Interviewer: The target is the pilus assembly protein HicB from Bacteroidota, possibly a single domain of it.
Target sequence: MKKLKVTITITKNGAEGYICTCDYPFEHFDLGGAGSTVDEAKKDCFAFYDEMKVEYPEESFPELEVDWVYDFPSFFNHFDFLNVTKTAKYMGMSPSNFRHYAAGSKNMSQKQFMKVKEAFSKMADELKASTLTM
Starting nanobody, numbered sequentially from its first residue: QVQLQESGGGLVQPGGSLRLSCAASGRRVFVVGSSWFRQAPGKEREFVAVANRVDGSTFYADSVQGRFTVSRDDAKNTVYLQMNSLKPEDTAVYYCAISRLFVGPDDADYWGQGTQVTVSS

Folding the sequences together gives this model.
């Protein structure tokens, strides 16, 4: 059984929704999805893939192994248990700027983005390594 | 490649109705915005209507609001424009357009060839 590795990028679309895009060069279609939440956009993306199985029955449709990439607003929509202000403070960054980044009203510089990306990676490693006790 | 082909245009009297269709063929792309534009002789192409897949909403130019309805049939990969209460100023070539990433009156990635609508006594 052969899985197909793809990267699917989720971005906020205006004030009210999220879009999935995929750069993989499928022969007859471009994979995508949309929804009012990130989870709904993901579901729509797989529904579109399933529709393409019907549209192109002679094509191969392997199971997709997805590497999800989020823009900043979609990240916090998906991981909605993260407090934007507390996350900014944890990273030593301006809470006001973070709130604008999470809303999509302001963009980070590449340098700020790499700092944030590194900080999340470090937080994830610490959580994974942590053990709870009663 | 994506090809868009409009149909349903023609000659109609003022107050009449037409339904335009736009069939997409070739490469199937995920479409966020499905829209209609029009161009009268000697004028720039102008926005008419758009259907937004993200939230299911529609948006219309002021000049057609309440008279025109845009809709989609995703199973048929087809976009429609129902035009009611037609006026001579609606005379134009009507273009179907689709956008993969954004919904807005100025955004389109692929365009159809156009269909003529003429509203005349």
């Amino acid at each position: 059984m052969k899985k197909l590795k793809v990267t699917i990028t989720i971005t906020k679309n205006g004030a009210e929704g999220y879009i999935c895009t995929c750069d993989y060069p499928f022969e007859h279609f471009d994979l995508g999805g949309a929804g009012s939440t990130v989870d709904e956009a993901k579901k729509d993306c797989f529904a579109f893939y399933d529709e393409m199985k019907v549209e192109y029955p002679e094509e191969s449709f392997p199971e997709l192994e997805v590497d999800w990439v989020y823009d900043f607003p979609s990240f916090f929509n998906h991981f909605d248990f993260l407090n934007v202000t507390k996350t900014a403070k944890y990273m030593g960054m301006s809470p006001s700027n973070f709130r604008h980044y999470a809303a999509g009203s302001k963009n980070m510089s590449q340098k700020q983005f790499m700092k944030v990306k590194e900080a999340f990676s470090k937080m994830a490693d610490e959580l994974k390594a942590s053990t709870l006790t009663m | 490649q994506v090809q868009l082909q409009e149909s349903g245009g023609g000659l109609v009297q003022p107050g009449g109705s037409l339904r335009l269709s736009c069939a997409a063929s070739g490469r199937r792309v995920f479409v966020v915005g499905s829209s209609w534009f029009r161009q009268a002789p000697g004028k720039e192409r102008e926005f008419v209507a758009v259907a937004n897949r993200v939230d299911g909403s529609t948006f219309y130019a002021d000049s057609v609001q309440g008279r025109f309805t845009v809709s989609r049939d995703d199973a048929k990969n087809t976009v429609y424009l129902q035009m009611n209460s037609l006026k001579p100023e609606d005379t134009a070539v009507y273009y179907c357009a689709i956008s993969r990433l954004f919904v807005g009156p100025d955004d389109a990635d692929y365009w159809g060839q156009g269909t003529q609508v003429t509203v005349s006594s």
Every structure and every verdict on binding here is computed; nothing has been measured.

Interviewer: The first mutant carries one mutation, G to A at position 26, in the first binding loop, CDR1. How does it fare?

Designer: Predicted binding is reduced, so the template stays as it is. G26 only grazes Y56 of the target, and A26 makes no lasting contact at all. That is too small a change to explain the result.

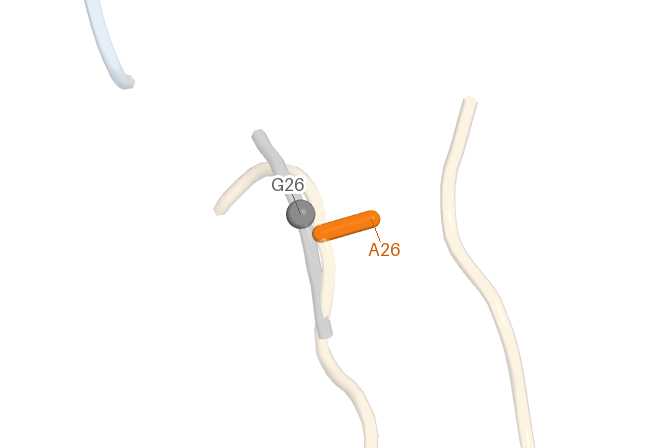
Close-up of G to A at position 26, with the old side chain gray and the new one orange; no target residue is near enough to be drawn in blue. Each close-up shows one of several predicted models, with close polar atoms joined by dashes; the text follows the consensus of the predictions, so the two can differ.

Interviewer: Next, three mutations together: V to I at position 29 and F to Y at position 30, both in CDR1, and F to Y at position 102 in CDR3. What changes?

Designer: Predicted binding is improved, and all three mutations join the template. I29 rests against the target's D30, as V29 did. Y30 keeps F30's contacts with target residues G32, G33, A34, D44 and F48. It gives up a backbone-to-backbone hydrogen bond with D30, but its side chain now hydrogen-bonds to D44 and to the backbone of A34. Y102, like F102, is only marginally near N13, and binder R53 loses its salt bridge with D44. The polar hydroxyl on Y30 probably helps, though the trio can't be separated here.

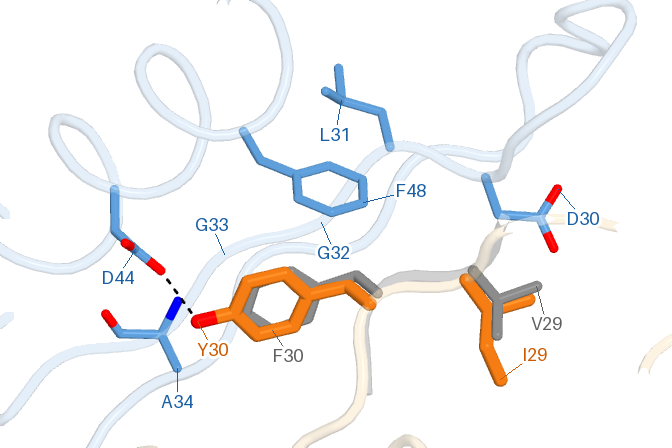
Close-up of F to Y at position 30 and V to I at position 29, with target residues D30, G32, G33, A34, D44 and F48 among those drawn.

Interviewer: Now three in CDR1: R to I at position 27, I to S at position 29 and Y to L at position 30. Does the template change?

Designer: It doesn't; predicted binding is greatly reduced. In the template, R27 forms a salt bridge with the target's D30, and its side chain hydrogen-bonds to the backbone of F26, E27 and F29. Y30 hydrogen-bonds to D44. The mutant's predicted placement is too uncertain to read new contacts from. One likely factor is that isoleucine has no charge to pair with D30, but three mutations share the blame.

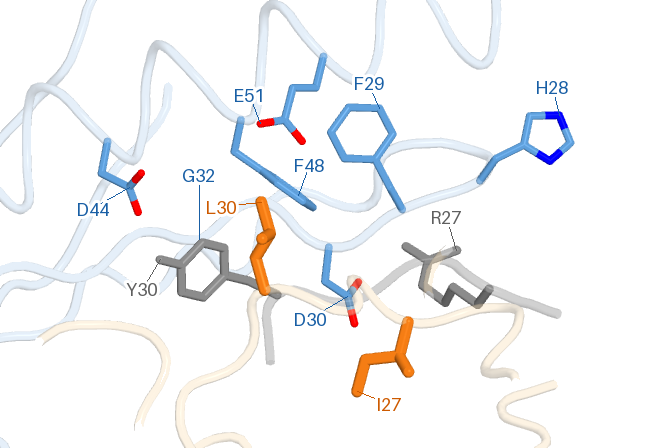
Close-up of Y to L at position 30 and R to I at position 27, laid onto the earlier design's pose, with target residues H28, F29, D30, D44 and F48 among those drawn.

Interviewer: What about R to W at position 27 and R to N at position 28 in CDR1, with L to W at position 101 in CDR3?

Designer: This mutant's predicted binding is greatly reduced, and the template is kept. R28 normally pairs backbone to backbone with target residues H28 and D30 and lies against F29, F48 and M52, while L101 touches I19. None of the replacements gets a reliable position. Two positive charges disappear beside an acidic stretch of the target, which may well matter, but the oversized W101 could also contribute.

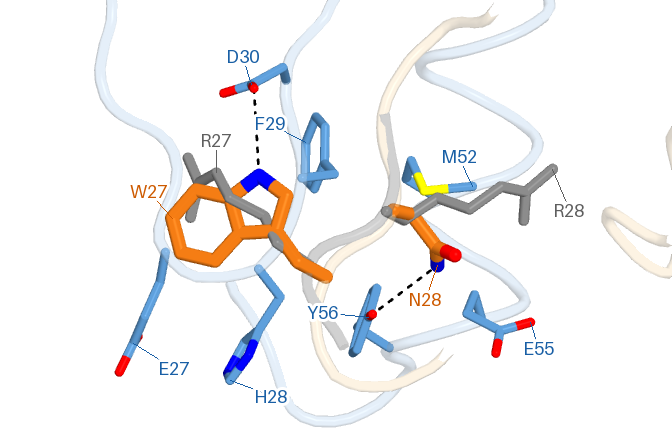
Close-up of R to N at position 28 and R to W at position 27, with target residues H28, F29, D30, M52 and E55 among those drawn.

Interviewer: And R to D at position 27 and V to Q at position 32, both in CDR1, plus V to L at position 54 in CDR2?

Designer: Predicted binding is greatly reduced here too, so nothing carries over. D27 keeps only a contact with the target's H28, and binder R28 loses F29 and F48. Q32 slips away from I19. L54 still meets A34 and now G35, and R53 even gains a salt bridge with E51, which evidently doesn't compensate. The likeliest problem is charge: D27 puts a negative group near the target's negative D30.

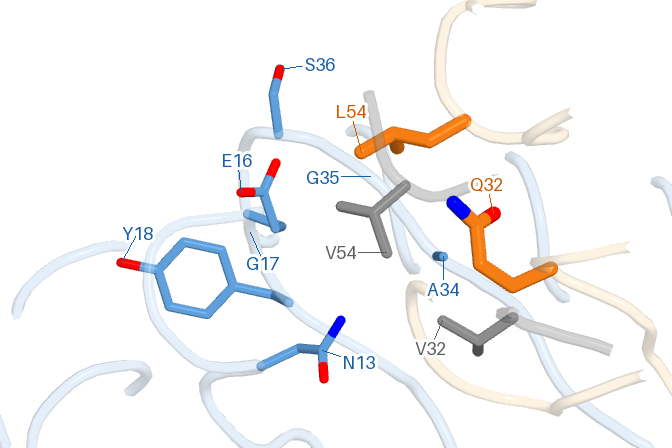
Close-up of V to L at position 54 and V to Q at position 32, with target residues N13, G17, A34 and G35 among those drawn.

Interviewer: Consider G to W at position 26 and R to V at position 27 in CDR1, with R to N at position 100 in CDR3.

Designer: The template survives again, as predicted binding is greatly reduced. Both R27 and R100 form salt bridges with the target's D30 in the template, and neither replacement carries a charge. That loss is a plausible cause, but the bulky W26 arrives at the same time, and no dependable pose shows what the new side chains do.

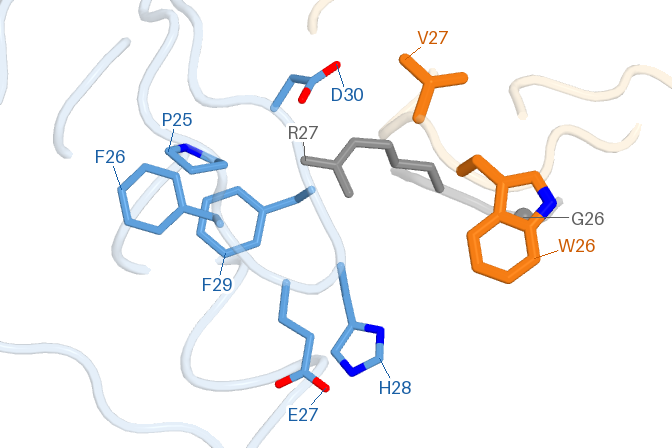
Close-up of R to V at position 27 and G to W at position 26, laid onto the earlier design's pose, with target residues F26, E27, H28, F29 and D30 among those drawn.

Interviewer: Suppose G to W at position 26 and R to V at position 27 return, this time with Y to G at position 30, also in CDR1?

Designer: Predicted binding is greatly reduced, and the template holds. G30 has no side chain to replace Y30's broad contact with G32, G33, A34, D44 and F48 of the target. That probably hurts, yet the other two mutations also appear in the previous mutant, so no single one can be blamed. The pose is again unreliable.

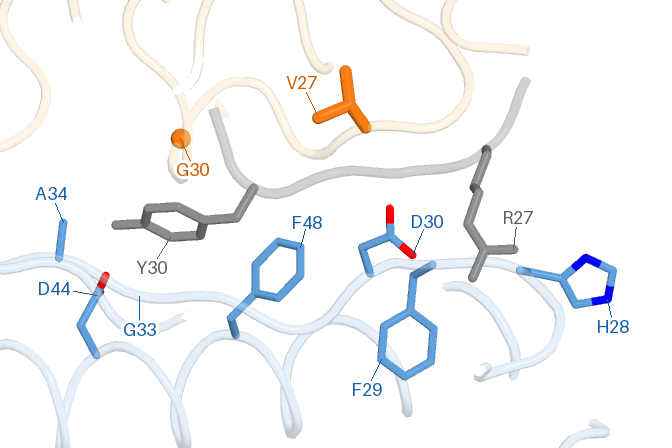
Close-up of R to V at position 27 and Y to G at position 30, laid onto the earlier design's pose, with target residues D30, G33, A34, D44 and F48 among those drawn.

Interviewer: A single mutation now: V to P at position 54, in CDR2.

Designer: Predicted binding is improved, and P54 enters the template. V54 touches target residues G17 and A34; P54 sits against A34, G35 and D44 instead. Nearby, R53 gains a salt bridge with E51, and Y102 gains contact with N13, including a hydrogen bond from its own backbone. R28 gives up F48. A compact, nonpolar side chain seems to suit the small A34 and G35.

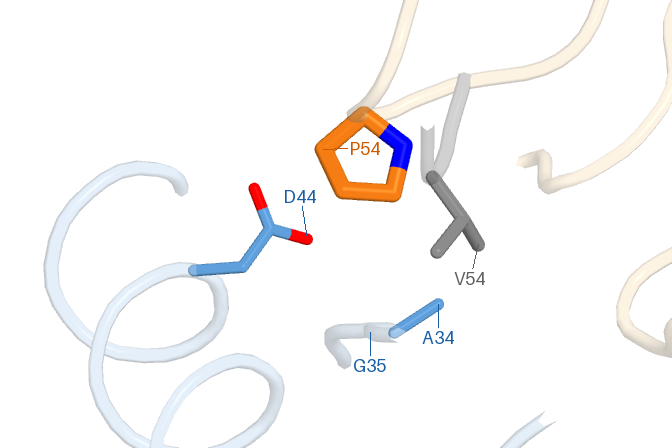
Close-up of V to P at position 54, the old binder laid onto the new pose, with target residues A34, G35 and D44.

Interviewer: On that new template, how do R to I at position 27, P to A at position 54 and R to L at position 100 do together?

Designer: Poorly: predicted binding is greatly reduced, and the template stands. The mutant loses the charge that ties R27 to the target's D30, a likely contributor. R100 is only loosely near I19 in this template, so it has less to lose. With no trustworthy pose, the share due to A54 stays unknown.

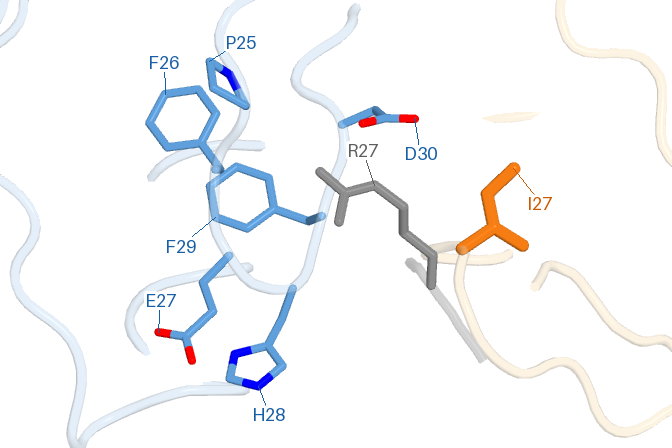
Close-up of R to I at position 27, laid onto the earlier design's pose, with target residues F26, E27, H28, F29 and D30 among those drawn.

Interviewer: Then R to A at position 27 and Y to T at position 30 in CDR1, with L to M at position 101 in CDR3?

Designer: Predicted binding is greatly reduced, leaving the template alone. A27 is small and uncharged, and T30 lacks the aromatic ring that covers G32, G33, A34 and F48 on the target. Either could plausibly do the damage. The new contacts can't be modelled with confidence, and M101 isn't tested separately.

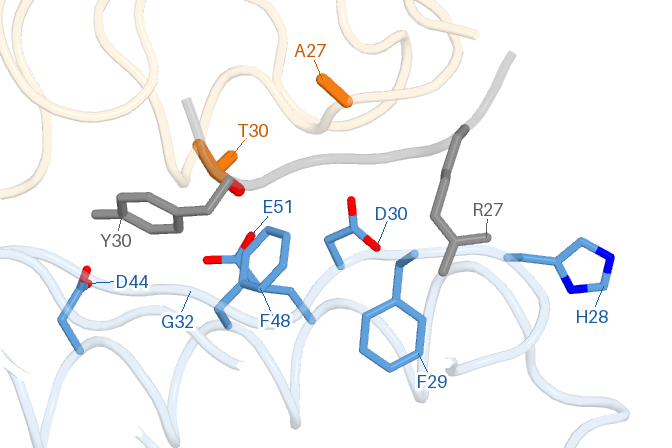
Close-up of R to A at position 27 and Y to T at position 30, laid onto the earlier design's pose, with target residues H28, F29, D30, D44 and F48 among those drawn.

Interviewer: Three in CDR3: R to K at position 100, L to V at position 101 and D to G at position 106.

Designer: Predicted binding is essentially unchanged, so the template is retained. K100 picks up a salt bridge with the target's D30, V101 keeps L101's contact with I19, and position 106 touches nothing before or after. The extra salt bridge brings no visible benefit, perhaps because R27 already pairs with D30.

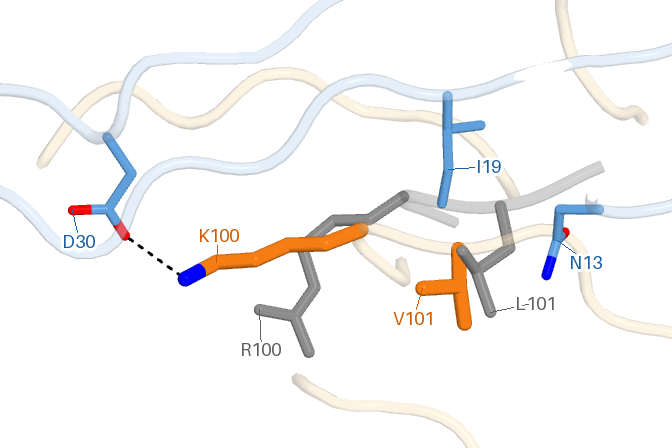
Close-up of L to V at position 101 and R to K at position 100, with target residues N13, I19 and D30.

Interviewer: What if Y goes back to F at position 30, alone?

Designer: Predicted binding is greatly reduced, and Y30 stays in the template. F30 keeps every neighbor Y30 has, G32, G33, A34, D44 and F48, but loses the hydrogen bond to the target's D44. Y102 also drops its contacts with N13, I19 and A34. The missing hydroxyl is the only chemical difference, so its polarity probably matters here.

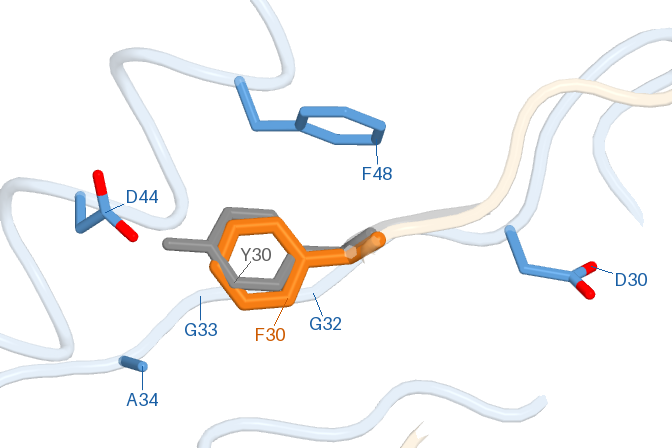
Close-up of Y to F at position 30, with target residues D30, G32, G33, A34, D44 and F48.

Interviewer: And a gentler-looking set in CDR1: R to K at positions 27 and 28, and Y to H at position 30?

Designer: Predicted binding is greatly reduced even so; the template is untouched. K27 keeps the salt bridge with the target's D30 but hydrogen-bonds only to the backbone of F26, no longer to E27 or F29. K28 loses the salt bridge R28 makes with E55. H30 still hydrogen-bonds to D44. Positive charge alone therefore seems insufficient, though the three effects can't be untangled.

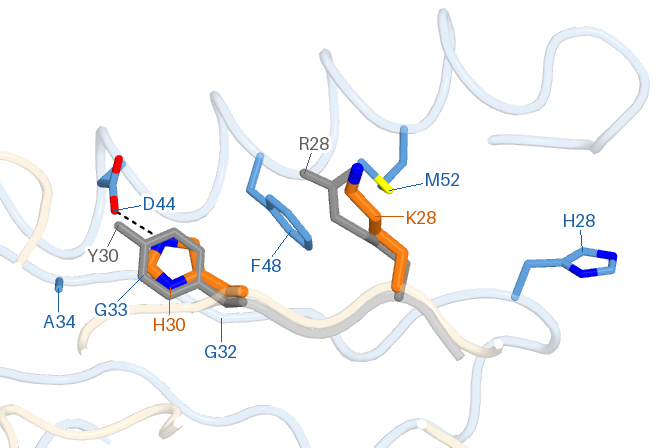
Close-up of R to K at position 28 and Y to H at position 30, with target residues H28, G32, A34, D44, F48 and M52 among those drawn.

Interviewer: Does R to K at position 100, by itself, do anything?

Designer: Predicted binding is unchanged, and the template remains. Both side chains merely skirt the target's I19. They also share the same charge, which fits the neutral result.

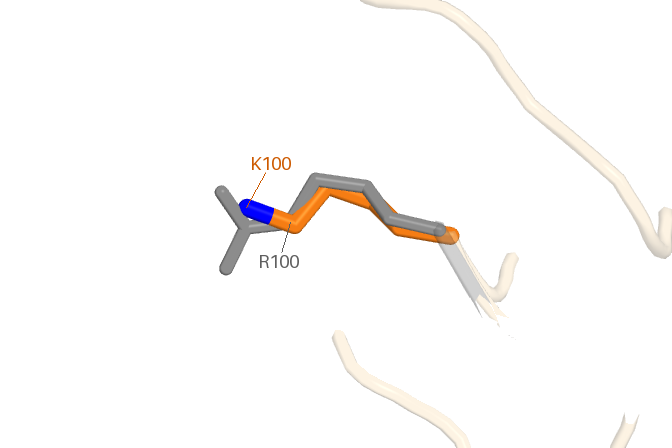
Close-up of R to K at position 100; no target residue is near enough to be drawn.

Interviewer: Now V to Y at position 32 in CDR1, also alone.

Designer: Predicted binding is greatly reduced, so V32 stays. It sits lightly beside target residues I19 and A34. Tyrosine is much larger and may not fit there, but the mutant has no dependable pose to confirm that.

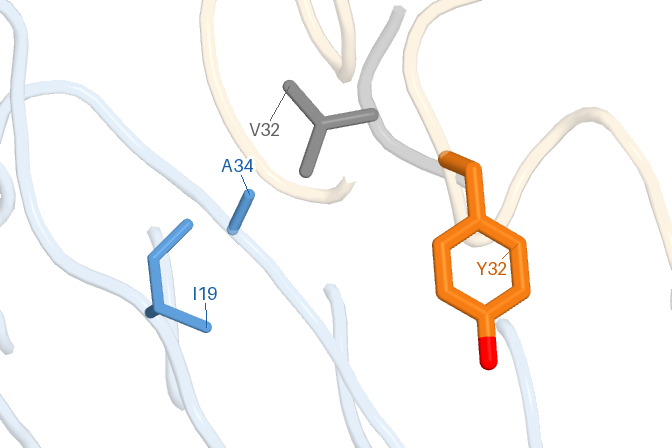
Close-up of V to Y at position 32, laid onto the earlier design's pose, with target residues I19 and A34.

Interviewer: Finally, G to A at position 33 in CDR1, with R to K at position 100 and L to V at position 101 in CDR3?

Designer: Predicted binding is unchanged, and the template is kept. Position 33 has no target contact either way. K100 again reaches the target's D30, and V101 stays on I19. Elsewhere, R28 gains F48 while R53 loses its salt bridge with E51, so gains and losses may roughly cancel.

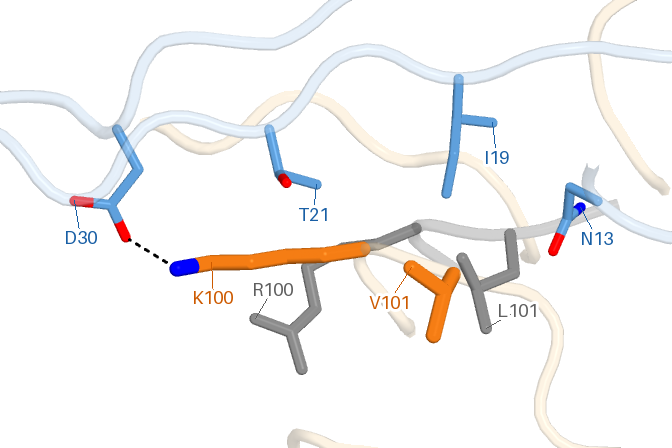
Close-up of R to K at position 100 and L to V at position 101, with target residues N13, I19, T21 and D30.

Interviewer: Where does that leave the best design?

Designer: It is the template with I29, Y30, P54 and Y102. Its predicted binding is greatly improved over the start, with moderate confidence in the modelled interface.
Final design: QVQLQESGGGLVQPGGSLRLSCAASGRRIYVVGSSWFRQAPGKEREFVAVANRPDGSTFYADSVQGRFTVSRDDAKNTVYLQMNSLKPEDTAVYYCAISRLYVGPDDADYWGQGTQVTVSS

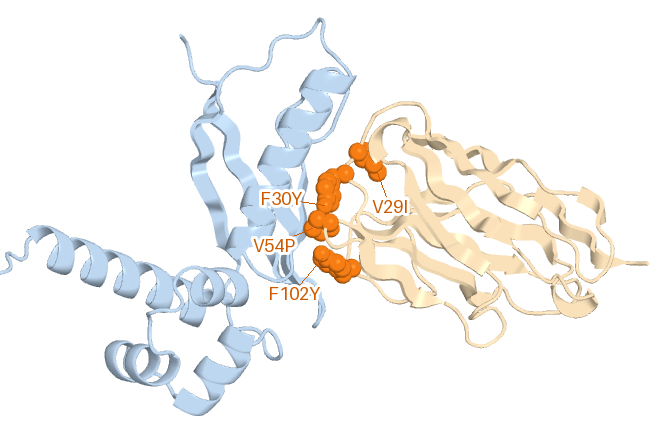
The whole final complex, target pale blue and binder pale orange, with side chains that differ from the start as orange spheres.

Interviewer: What does this target want from a binder?

Designer: The predictions favor a CDR1 that matches an acidic, partly aromatic patch. Keep arginine at 27, facing the target's D30, and at 28, near E55. Every mutant altering either one does far worse, lysine included, though always alongside other mutations. Position 30 wants tyrosine: it needs the ring over G32 to A34 and F48 and the hydroxyl at D44, and losing the hydroxyl alone is costly. Position 32 should stay a small valine, since tyrosine alone fails there. Glycine at 26 is also best left alone, for reasons the contacts don't show.

In CDR2, proline at 54 suits A34 and G35, beside an R53 that can pair with E51. In CDR3, a modest nonpolar residue at 101 serves I19: leucine or valine is tolerated, while tryptophan and methionine appear only in failing groups. Tyrosine at 102 spans N13 to I19 and reaches A34 and G35, though its own benefit is never isolated. Position 100 accepts arginine or lysine, and an added salt bridge there earns nothing. Above all, avoid uncharged or acidic residues at 27, and bulk at 32.